The target is a nucleotidyltransferase family protein from Brevundimonas.

Target sequence: MAATLTRPLLRDQALTRLRDLESRLRQMGIVSLFLFGSTARDEAGPDSDVDLFGDLDPERHFGFAYFGLSGEIGDLIGQKVDFMSRESLHPMLKDRIIASGVRVF

Starting nanobody, numbered sequentially along its chain: QVQLVESGGGLVQAGGSLRLSCAASGRTLSTYDIGWFRQAPGKERDIVAAIKWRGGVTYYADSVKGRFTISRDNAKNTVYLQMNSLKPEDTAVYYCNALTWRTYRNLDKLSWGQGTQVTVSS

The predicted pose of the binder on its target:
Amino acid sequence: MAATLTRPLLRDQALTRLRDLESRLRQMGIVSLFLFGSTARDEAGPDSDVDLFGDLDPERHFGFAYFGLSGEIGDLIGQKVDFMSRESLHPMLKDRIIASGVRVF
Amino acid sequence: QVQLVESGGGLVQAGGSLRLSCAASGRTLSTYDIGWFRQAPGKERDIVAAIKWRGGVTYYADSVKGRFTISRDNAKNTVYLQMNSLKPEDTAVYYCNALTWRTYRNLDKLSWGQGTQVTVSS
């Protein structure tokens, strides 16, 4: 049995999986979501993270729970995910990341 | 699977400083979000600080903001907790652990190391 085909996750595959999950992700407190990074450019390698940023429900206090969002989204789409809130993006990179973002919802 | 070893604790007078280290063997820490926790006698284990696996995004408990700094050095495969302006209330055993979504739901089910004791005398 051929064991493994190591394929990068394509941009459209990531978008499809994430868009199918919009209701679930909104229940987690994510009110907007964008794909960026190598996956958004179709340059992802086999070990690349799916890079996401988004806005969180301002009425919901995440505190420490914010750090769990990457893992939960990753479990849902079957890929390693790096999620950051828009306001948590590094100031020196923020404009570039936002400009390159592809809206998921 | 990843084993984390805490070090750097000790006895220090109030107002003093300590730097704790969280070192991994077997796997690189560069792919893990890491948290520092502490547990005083008779109390539950509480989060102190956290850092995302890509540096620059951090969290601090209100009781330590402005006094503690979490950082990581991926070349040394180590996460640090710099503790300044220490108070007797900071006395506890300090632990580090990898953060997963399960971390936020059930700390008691995680695997914990021995920790490192910090004792702050008045």

All structures and outcomes here are computed predictions, untested by experiment.

With the binder replacements arginine 54 to lysine, valine 57 to serine and leucine 99 to isoleucine, predicted affinity decreases relative to the starting design, which remains the parent. In the parent, Arg54 forms salt bridges with target Asp51 and Asp82, Val57 touches target Ser88, and Leu99 lies against target Phe64 and Phe67. The variant cannot be placed reliably, so the cause is unresolved.

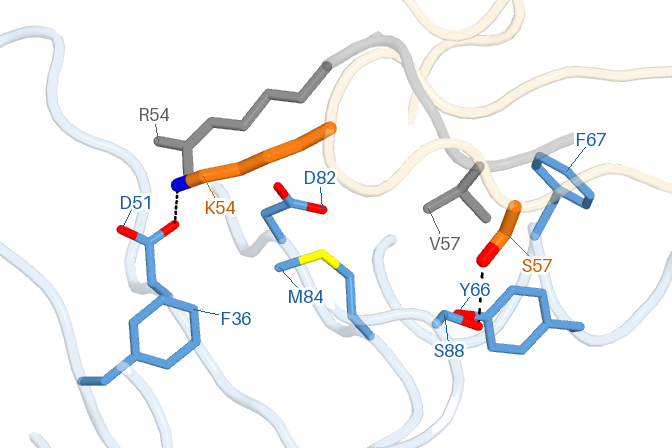
Arginine 54 to lysine and valine 57 to serine near target Asp51, Asp82 and Ser88, with old side chains gray, new ones orange and target residues blue. In every panel, a dashed line is a polar contact in that particular model; some don't hold up in repeat predictions, and the text doesn't count them.

Alanine 50 to valine, threonine 103 to alanine and tyrosine 104 to tryptophan are together predicted to be affinity-reducing. All three parent residues contact target Phe64, and Tyr104 also hydrogen-bonds to the target backbone at Phe67 and Gly68. Larger side chains may crowd this helix, although the variant's position is uncertain.

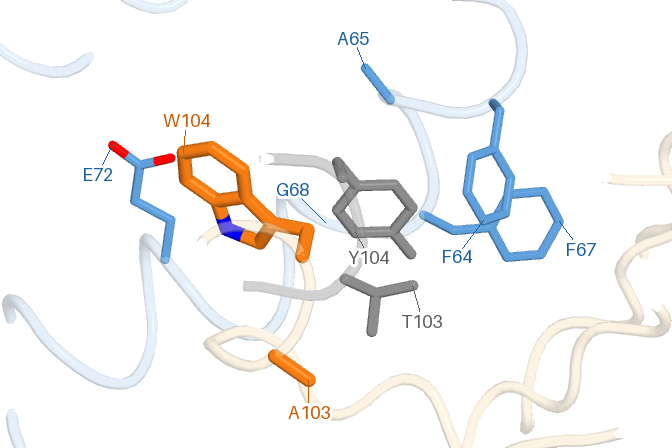
Tyrosine 104 to tryptophan and threonine 103 to alanine, overlaid on the parent's pose near target Phe64, Phe67 and Gly68.

Introduced together, threonine 31 to serine, tyrosine 59 to asparagine and leucine 99 to arginine improve predicted binding, and this variant becomes the parent. In CDR1, Ser31 keeps a backbone hydrogen bond to target Lys80 and adds a hydrogen bond to target Asp49. Asn59 preserves the contacts with target Gly63, Phe64 and Phe67, while Arg99 leaves those phenylalanines and only grazes target Asp75. The added bond may help, but its effect is not isolated.

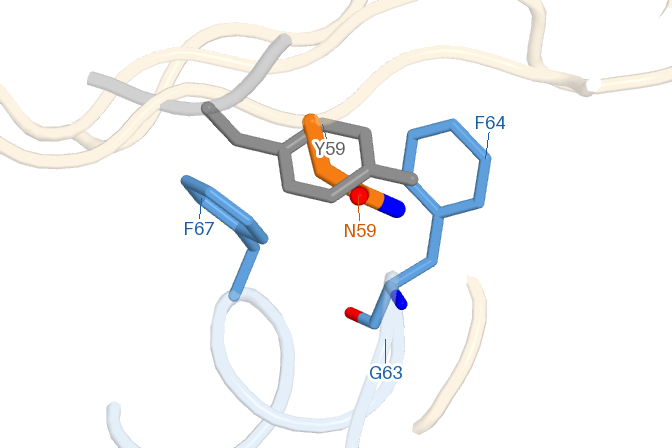
Tyrosine 59 to asparagine beside target Gly63, Phe64 and Phe67.

The variant with tyrosine 32 to leucine and tyrosine 104 to phenylalanine looks like a step backward in predicted binding. Phe104 reaches target Phe64, whereas Tyr104 has no stable contact in this parent. However, Leu32 gives up the contact with target Lys80, and binder Ser31 loses its bond to target Asp49. These CDR1 losses plausibly outweigh the gain.

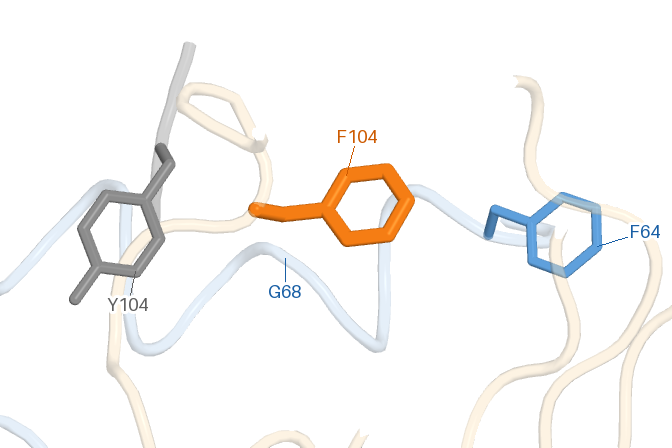
Tyrosine 104 to phenylalanine near target Phe64 and Gly68, with the parent overlaid on the variant's pose.

With tyrosine 32 to aspartate and glycine 55 to threonine, predicted binding goes up, and both are carried forward. Asp32 turns simple packing against target Lys80 into a salt bridge, and binder Ser31 gains a hydrogen bond to the same lysine. In CDR2, Thr55 supplies a side chain that reaches target Met84. Charge pairing and added packing may both contribute.

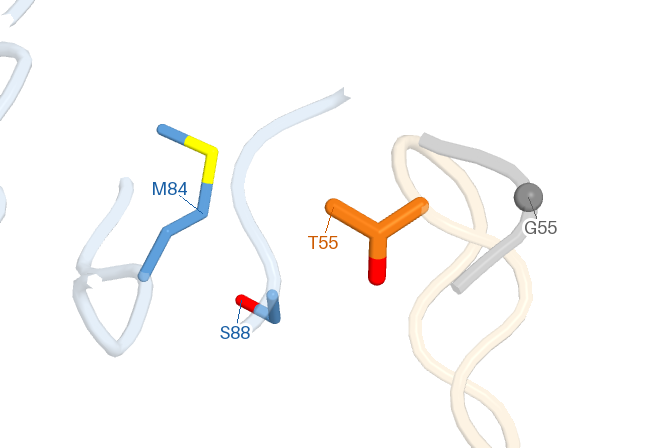
Glycine 55 to threonine beside target Met84 and Ser88.

Combining lysine 52 to histidine, arginine 99 to glycine and threonine 100 to valine yields a binder predicted to grip more firmly, and it becomes the parent. His52 stays against target Phe67, reaches target Met84 and hydrogen-bonds to target Asp82 in place of the lysine's salt bridge. Polar links to target Ser70, Asp75 and the target backbone are lost at the replaced positions. Elsewhere, binder Thr55 gains target Ser88 and binder Trp101 gains target Phe67, so better packing may compensate.

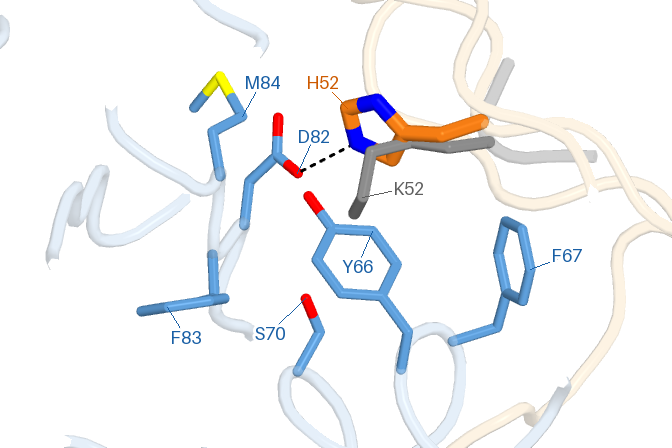
Lysine 52 to histidine among target Phe67, Ser70, Asp82 and Met84.

Following aspartate 33 to leucine and arginine 54 to serine, predicted affinity decreases sharply. In the parent, Asp33 touches target Phe67, and Arg54 pairs with target Asp51 and Asp82 while resting on target Met84. Serine has neither the charge nor the reach for this role, a likely explanation that cannot be checked without a dependable model of the complex.

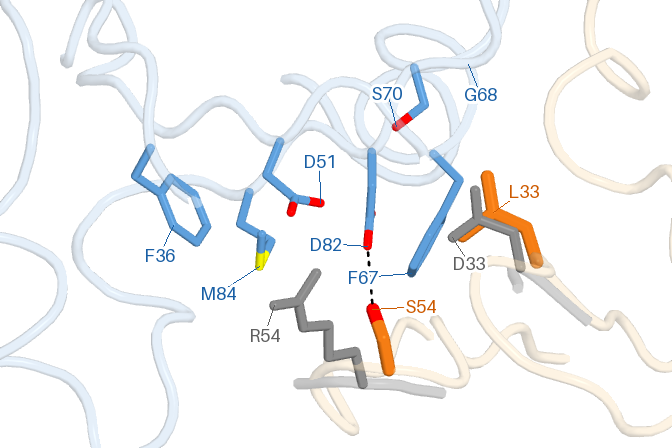
Arginine 54 to serine and aspartate 33 to leucine near target Asp51, Phe67 and Asp82.

Valine 57 to proline with asparagine 59 to tyrosine is predicted to be strongly affinity-reducing. The parent's Val57 contacts target Tyr66 and its Asn59 lies against target Gly63, Phe64 and Phe67, but the variant has no clear binding arrangement. Because the starting design accommodates Tyr59, suspicion falls more on proline, which restricts the backbone and removes an amide hydrogen.

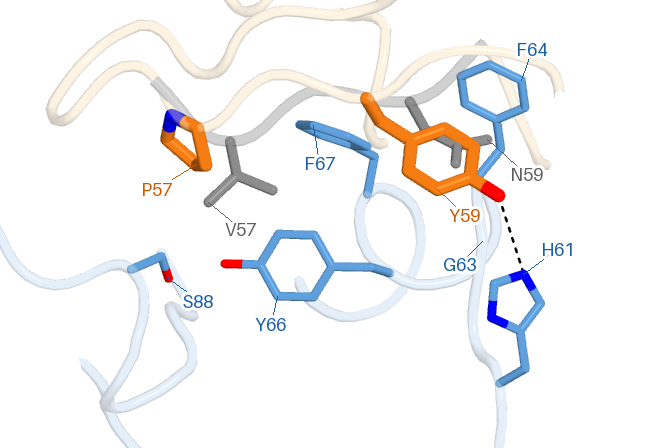
Asparagine 59 to tyrosine and valine 57 to proline near target Phe64, Tyr66 and Phe67.

Introduced together, aspartate 33 to tyrosine and arginine 102 to asparagine are a large setback for predicted binding. Neutral asparagine cannot keep the salt bridge from CDR3 Arg102 to target Asp75, and tyrosine may be too bulky where Asp33 meets target Phe67. Both explanations rest on the parent's contacts, since the variant's are uncertain.

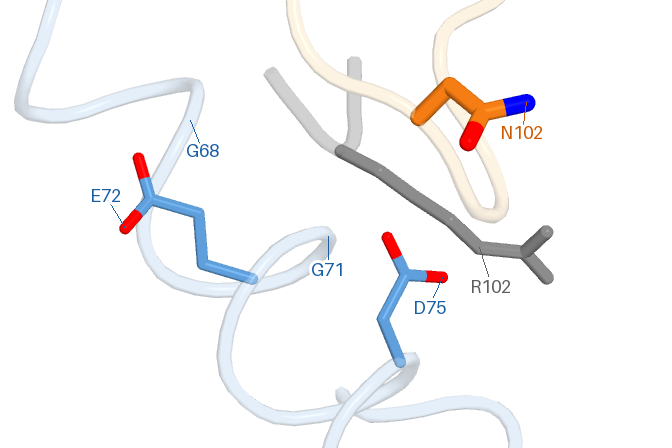
Arginine 102 to asparagine near target Gly71, Glu72 and Asp75.

The variant with threonine 55 to arginine, threonine 58 to leucine and arginine 102 to glutamate looks like a long step backward in predicted binding. It has no reliable placement. Glu102 would face target Asp75 with a like charge, and Arg55 may not fit where threonine meets target Met84 and Ser88. The parent's Thr58 only brushes target Phe67.

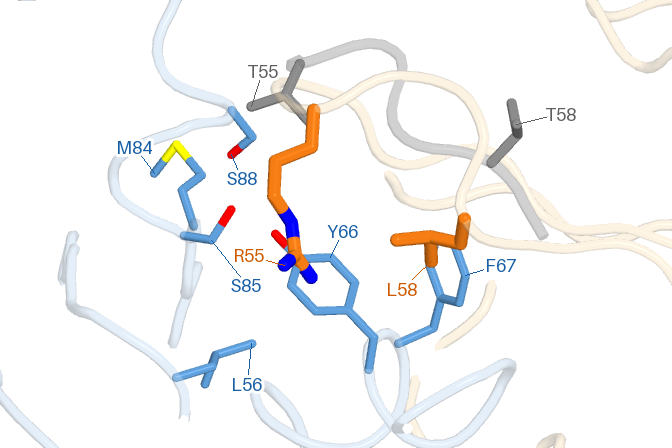
Threonine 55 to arginine and threonine 58 to leucine, overlaid on the parent's pose near target Phe67, Met84 and Ser88.

With alanine 50 to tryptophan, arginine 54 to lysine and asparagine 59 to arginine, predicted binding goes down steeply. The parent's compact Ala50 and Asn59 sit against target Phe64 and Phe67, where large replacements could clash. Lysine keeps the charge but lacks arginine's branched head for spanning target Asp51 and Asp82. The modelled complex is too uncertain to separate these possibilities.

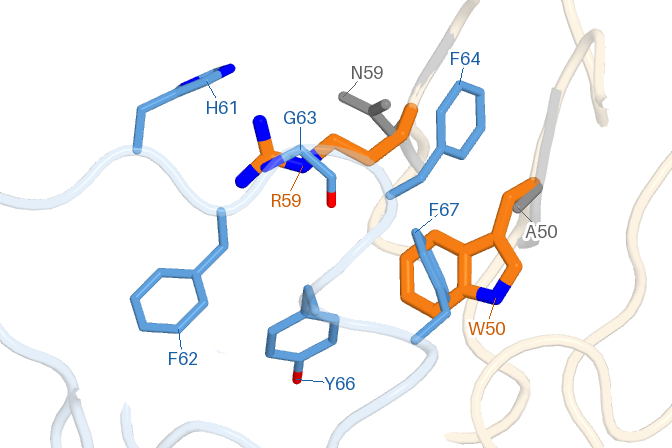
Asparagine 59 to arginine and alanine 50 to tryptophan, overlaid on the parent's pose near target Gly63, Phe64 and Phe67.

Combining aspartate 33 to lysine and glycine 99 to arginine yields a binder predicted to hold the target more firmly, and both are carried forward. Lys33 keeps the contact with target Phe67 and adds a hydrogen bond to target Ser70, plausibly because its long chain can lie along the ring while its amine reaches the hydroxyl. Binder His52 loses target Met84. Neither Gly99 nor Arg99 makes a stable contact, though an indirect contribution remains possible.

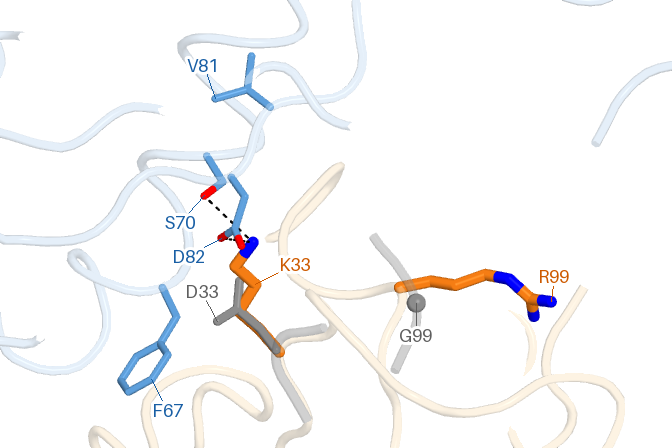
Aspartate 33 to lysine and glycine 99 to arginine, with target Phe67, Ser70 and Asp82.

Following leucine 29 to phenylalanine, valine 57 to isoleucine and threonine 58 to alanine, predicted affinity decreases. Ile57 keeps target Ser88 but loses target Tyr66, which may explain the decline. Binder position 29 still makes no lasting contact, and position 58 still skims target Phe67. Binder Arg27 no longer sits near the like-charged target Lys80, but any relief appears insufficient.

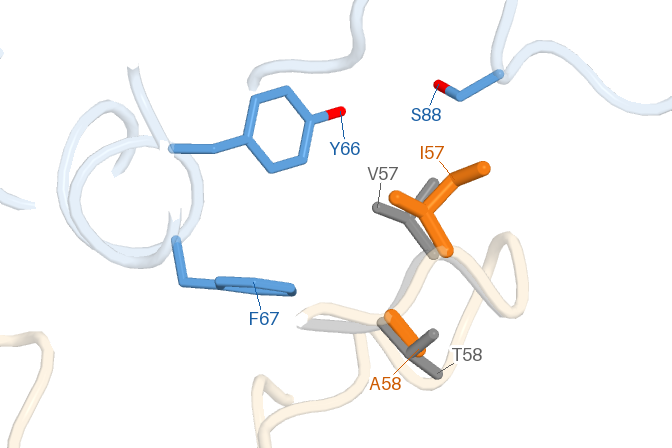
Valine 57 to isoleucine and threonine 58 to alanine beside target Tyr66, Phe67 and Ser88.

Serine 31 to aspartate, valine 57 to proline and threonine 58 to leucine are together predicted to be strongly affinity-reducing. The parent's Ser31 bonds to target Asp49 and touches target Asp82, so an aspartate here would probably be repelled. The variant's position is unresolved, and Pro57 and Leu58 each appear in an earlier unfavorable variant, so charge need not be the only cause.

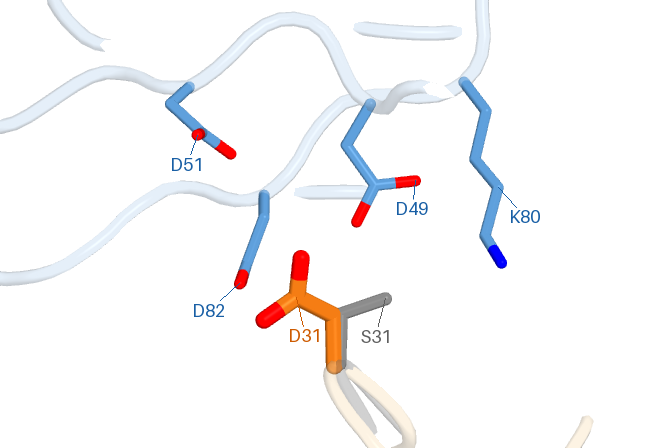
Serine 31 to aspartate, overlaid on the parent's pose near target Asp49, Lys80 and Asp82.

Introduced together, histidine 52 to arginine, valine 57 to histidine and tryptophan 101 to valine are a major setback for predicted binding. No trustworthy complex emerges. Val101 probably cannot cover target Phe64 and Phe67 as tryptophan does. The other replacements may disturb the bond from His52 to target Asp82 and the fit of Val57 against target Tyr66 and Ser88.

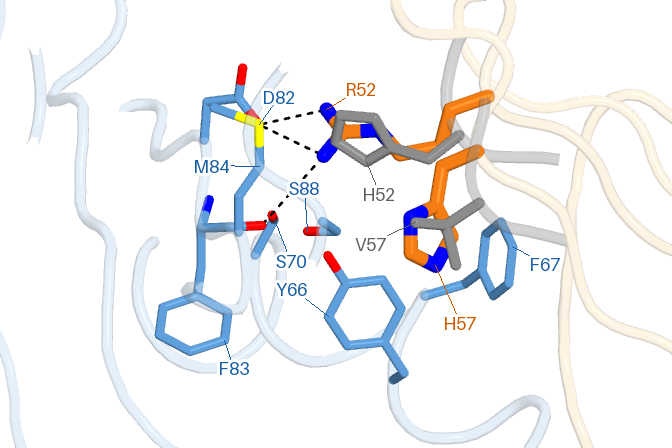
Histidine 52 to arginine and valine 57 to histidine near target Tyr66, Phe67, Asp82 and Ser88.

The variant with threonine 55 to glycine and tryptophan 101 to leucine looks like a large step backward in predicted binding. Gly55 loses target Met84 and Ser88, and Leu101 leaves target Phe64 and Phe67, scarcely reaching target Gly68. Nearby binder residues trade roles: Arg99 takes over target Asp75 from Arg102, His52 replaces Arg54 on target Met84, and Val100 meets target Phe67. These shifts apparently do not make up for the lost packing.

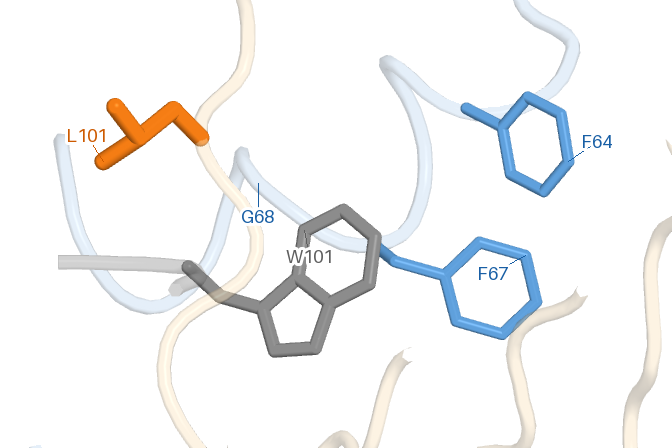
Tryptophan 101 to leucine beside target Phe64, Phe67 and Gly68.

Combining serine 31 to phenylalanine and histidine 52 to isoleucine yields a binder predicted to grip far less firmly. Neither new side chain can form the parent's hydrogen bonds, from Ser31 to target Asp49 and from His52 to target Asp82. Nonpolar groups probably suit this acidic patch poorly, although the variant cannot be positioned with confidence.

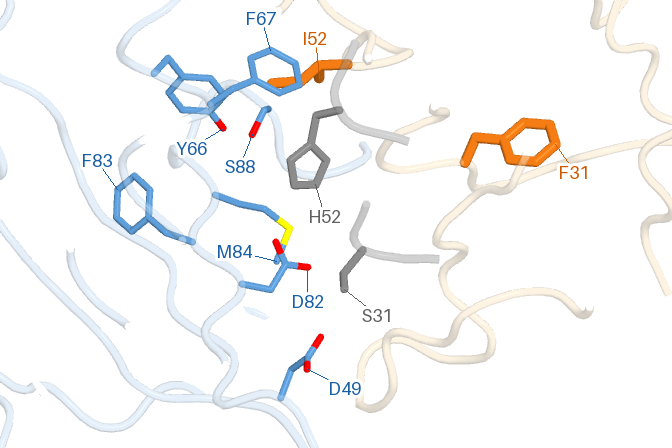
Histidine 52 to isoleucine and serine 31 to phenylalanine near target Asp49, Phe67 and Asp82.

The best design overall is the parent formed by aspartate 33 to lysine and glycine 99 to arginine, which also carries Ser31, Asp32, His52, Thr55, Asn59 and Val100. Its interface is confidently modelled, and its predicted binding is far better than that of the starting nanobody.

Final sequence: QVQLVESGGGLVQAGGSLRLSCAASGRTLSSDKIGWFRQAPGKERDIVAAIHWRTGVTNYADSVKGRFTISRDNAKNTVYLQMNSLKPEDTAVYYCNARVWRTYRNLDKLSWGQGTQVTVSS

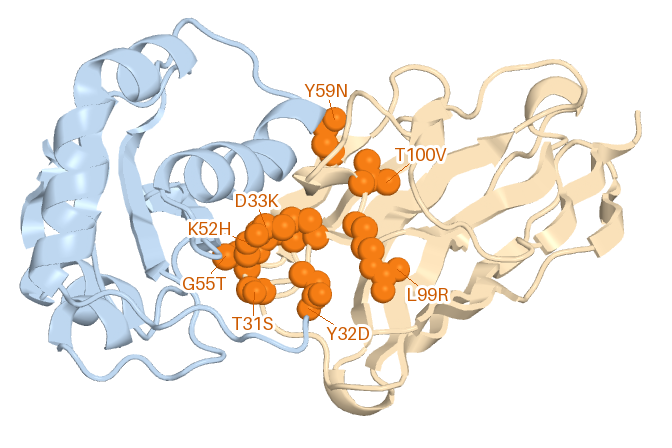
The final complex, with the target pale blue, the binder pale orange and side chains that differ from the start as orange spheres.

The predictions favor a binder that covers the target's helical Phe64 and Phe67 with a large aromatic residue, Trp101, supported by compact Ala50 and Asn59 and framework Ile47. They favor hydrogen-bonding or positive partners for the target's polar groups: binder Ser31 for target Asp49, His52 for target Asp82, Arg54 for target Asp51 and Asp82, Lys33 for target Ser70, and Arg102 for target Asp75. Small branched side chains, binder Thr55 and Val57, suit the target surface at Tyr66, Met84 and Ser88.

The predictions disfavor variants with acidic residues facing the target's aspartates, nonpolar residues at binder positions 31 and 52, added bulk at 50, proline at 57, or loss of Arg54, Trp101 or Arg102. Because every variant combines replacements, each single-position preference remains an inference.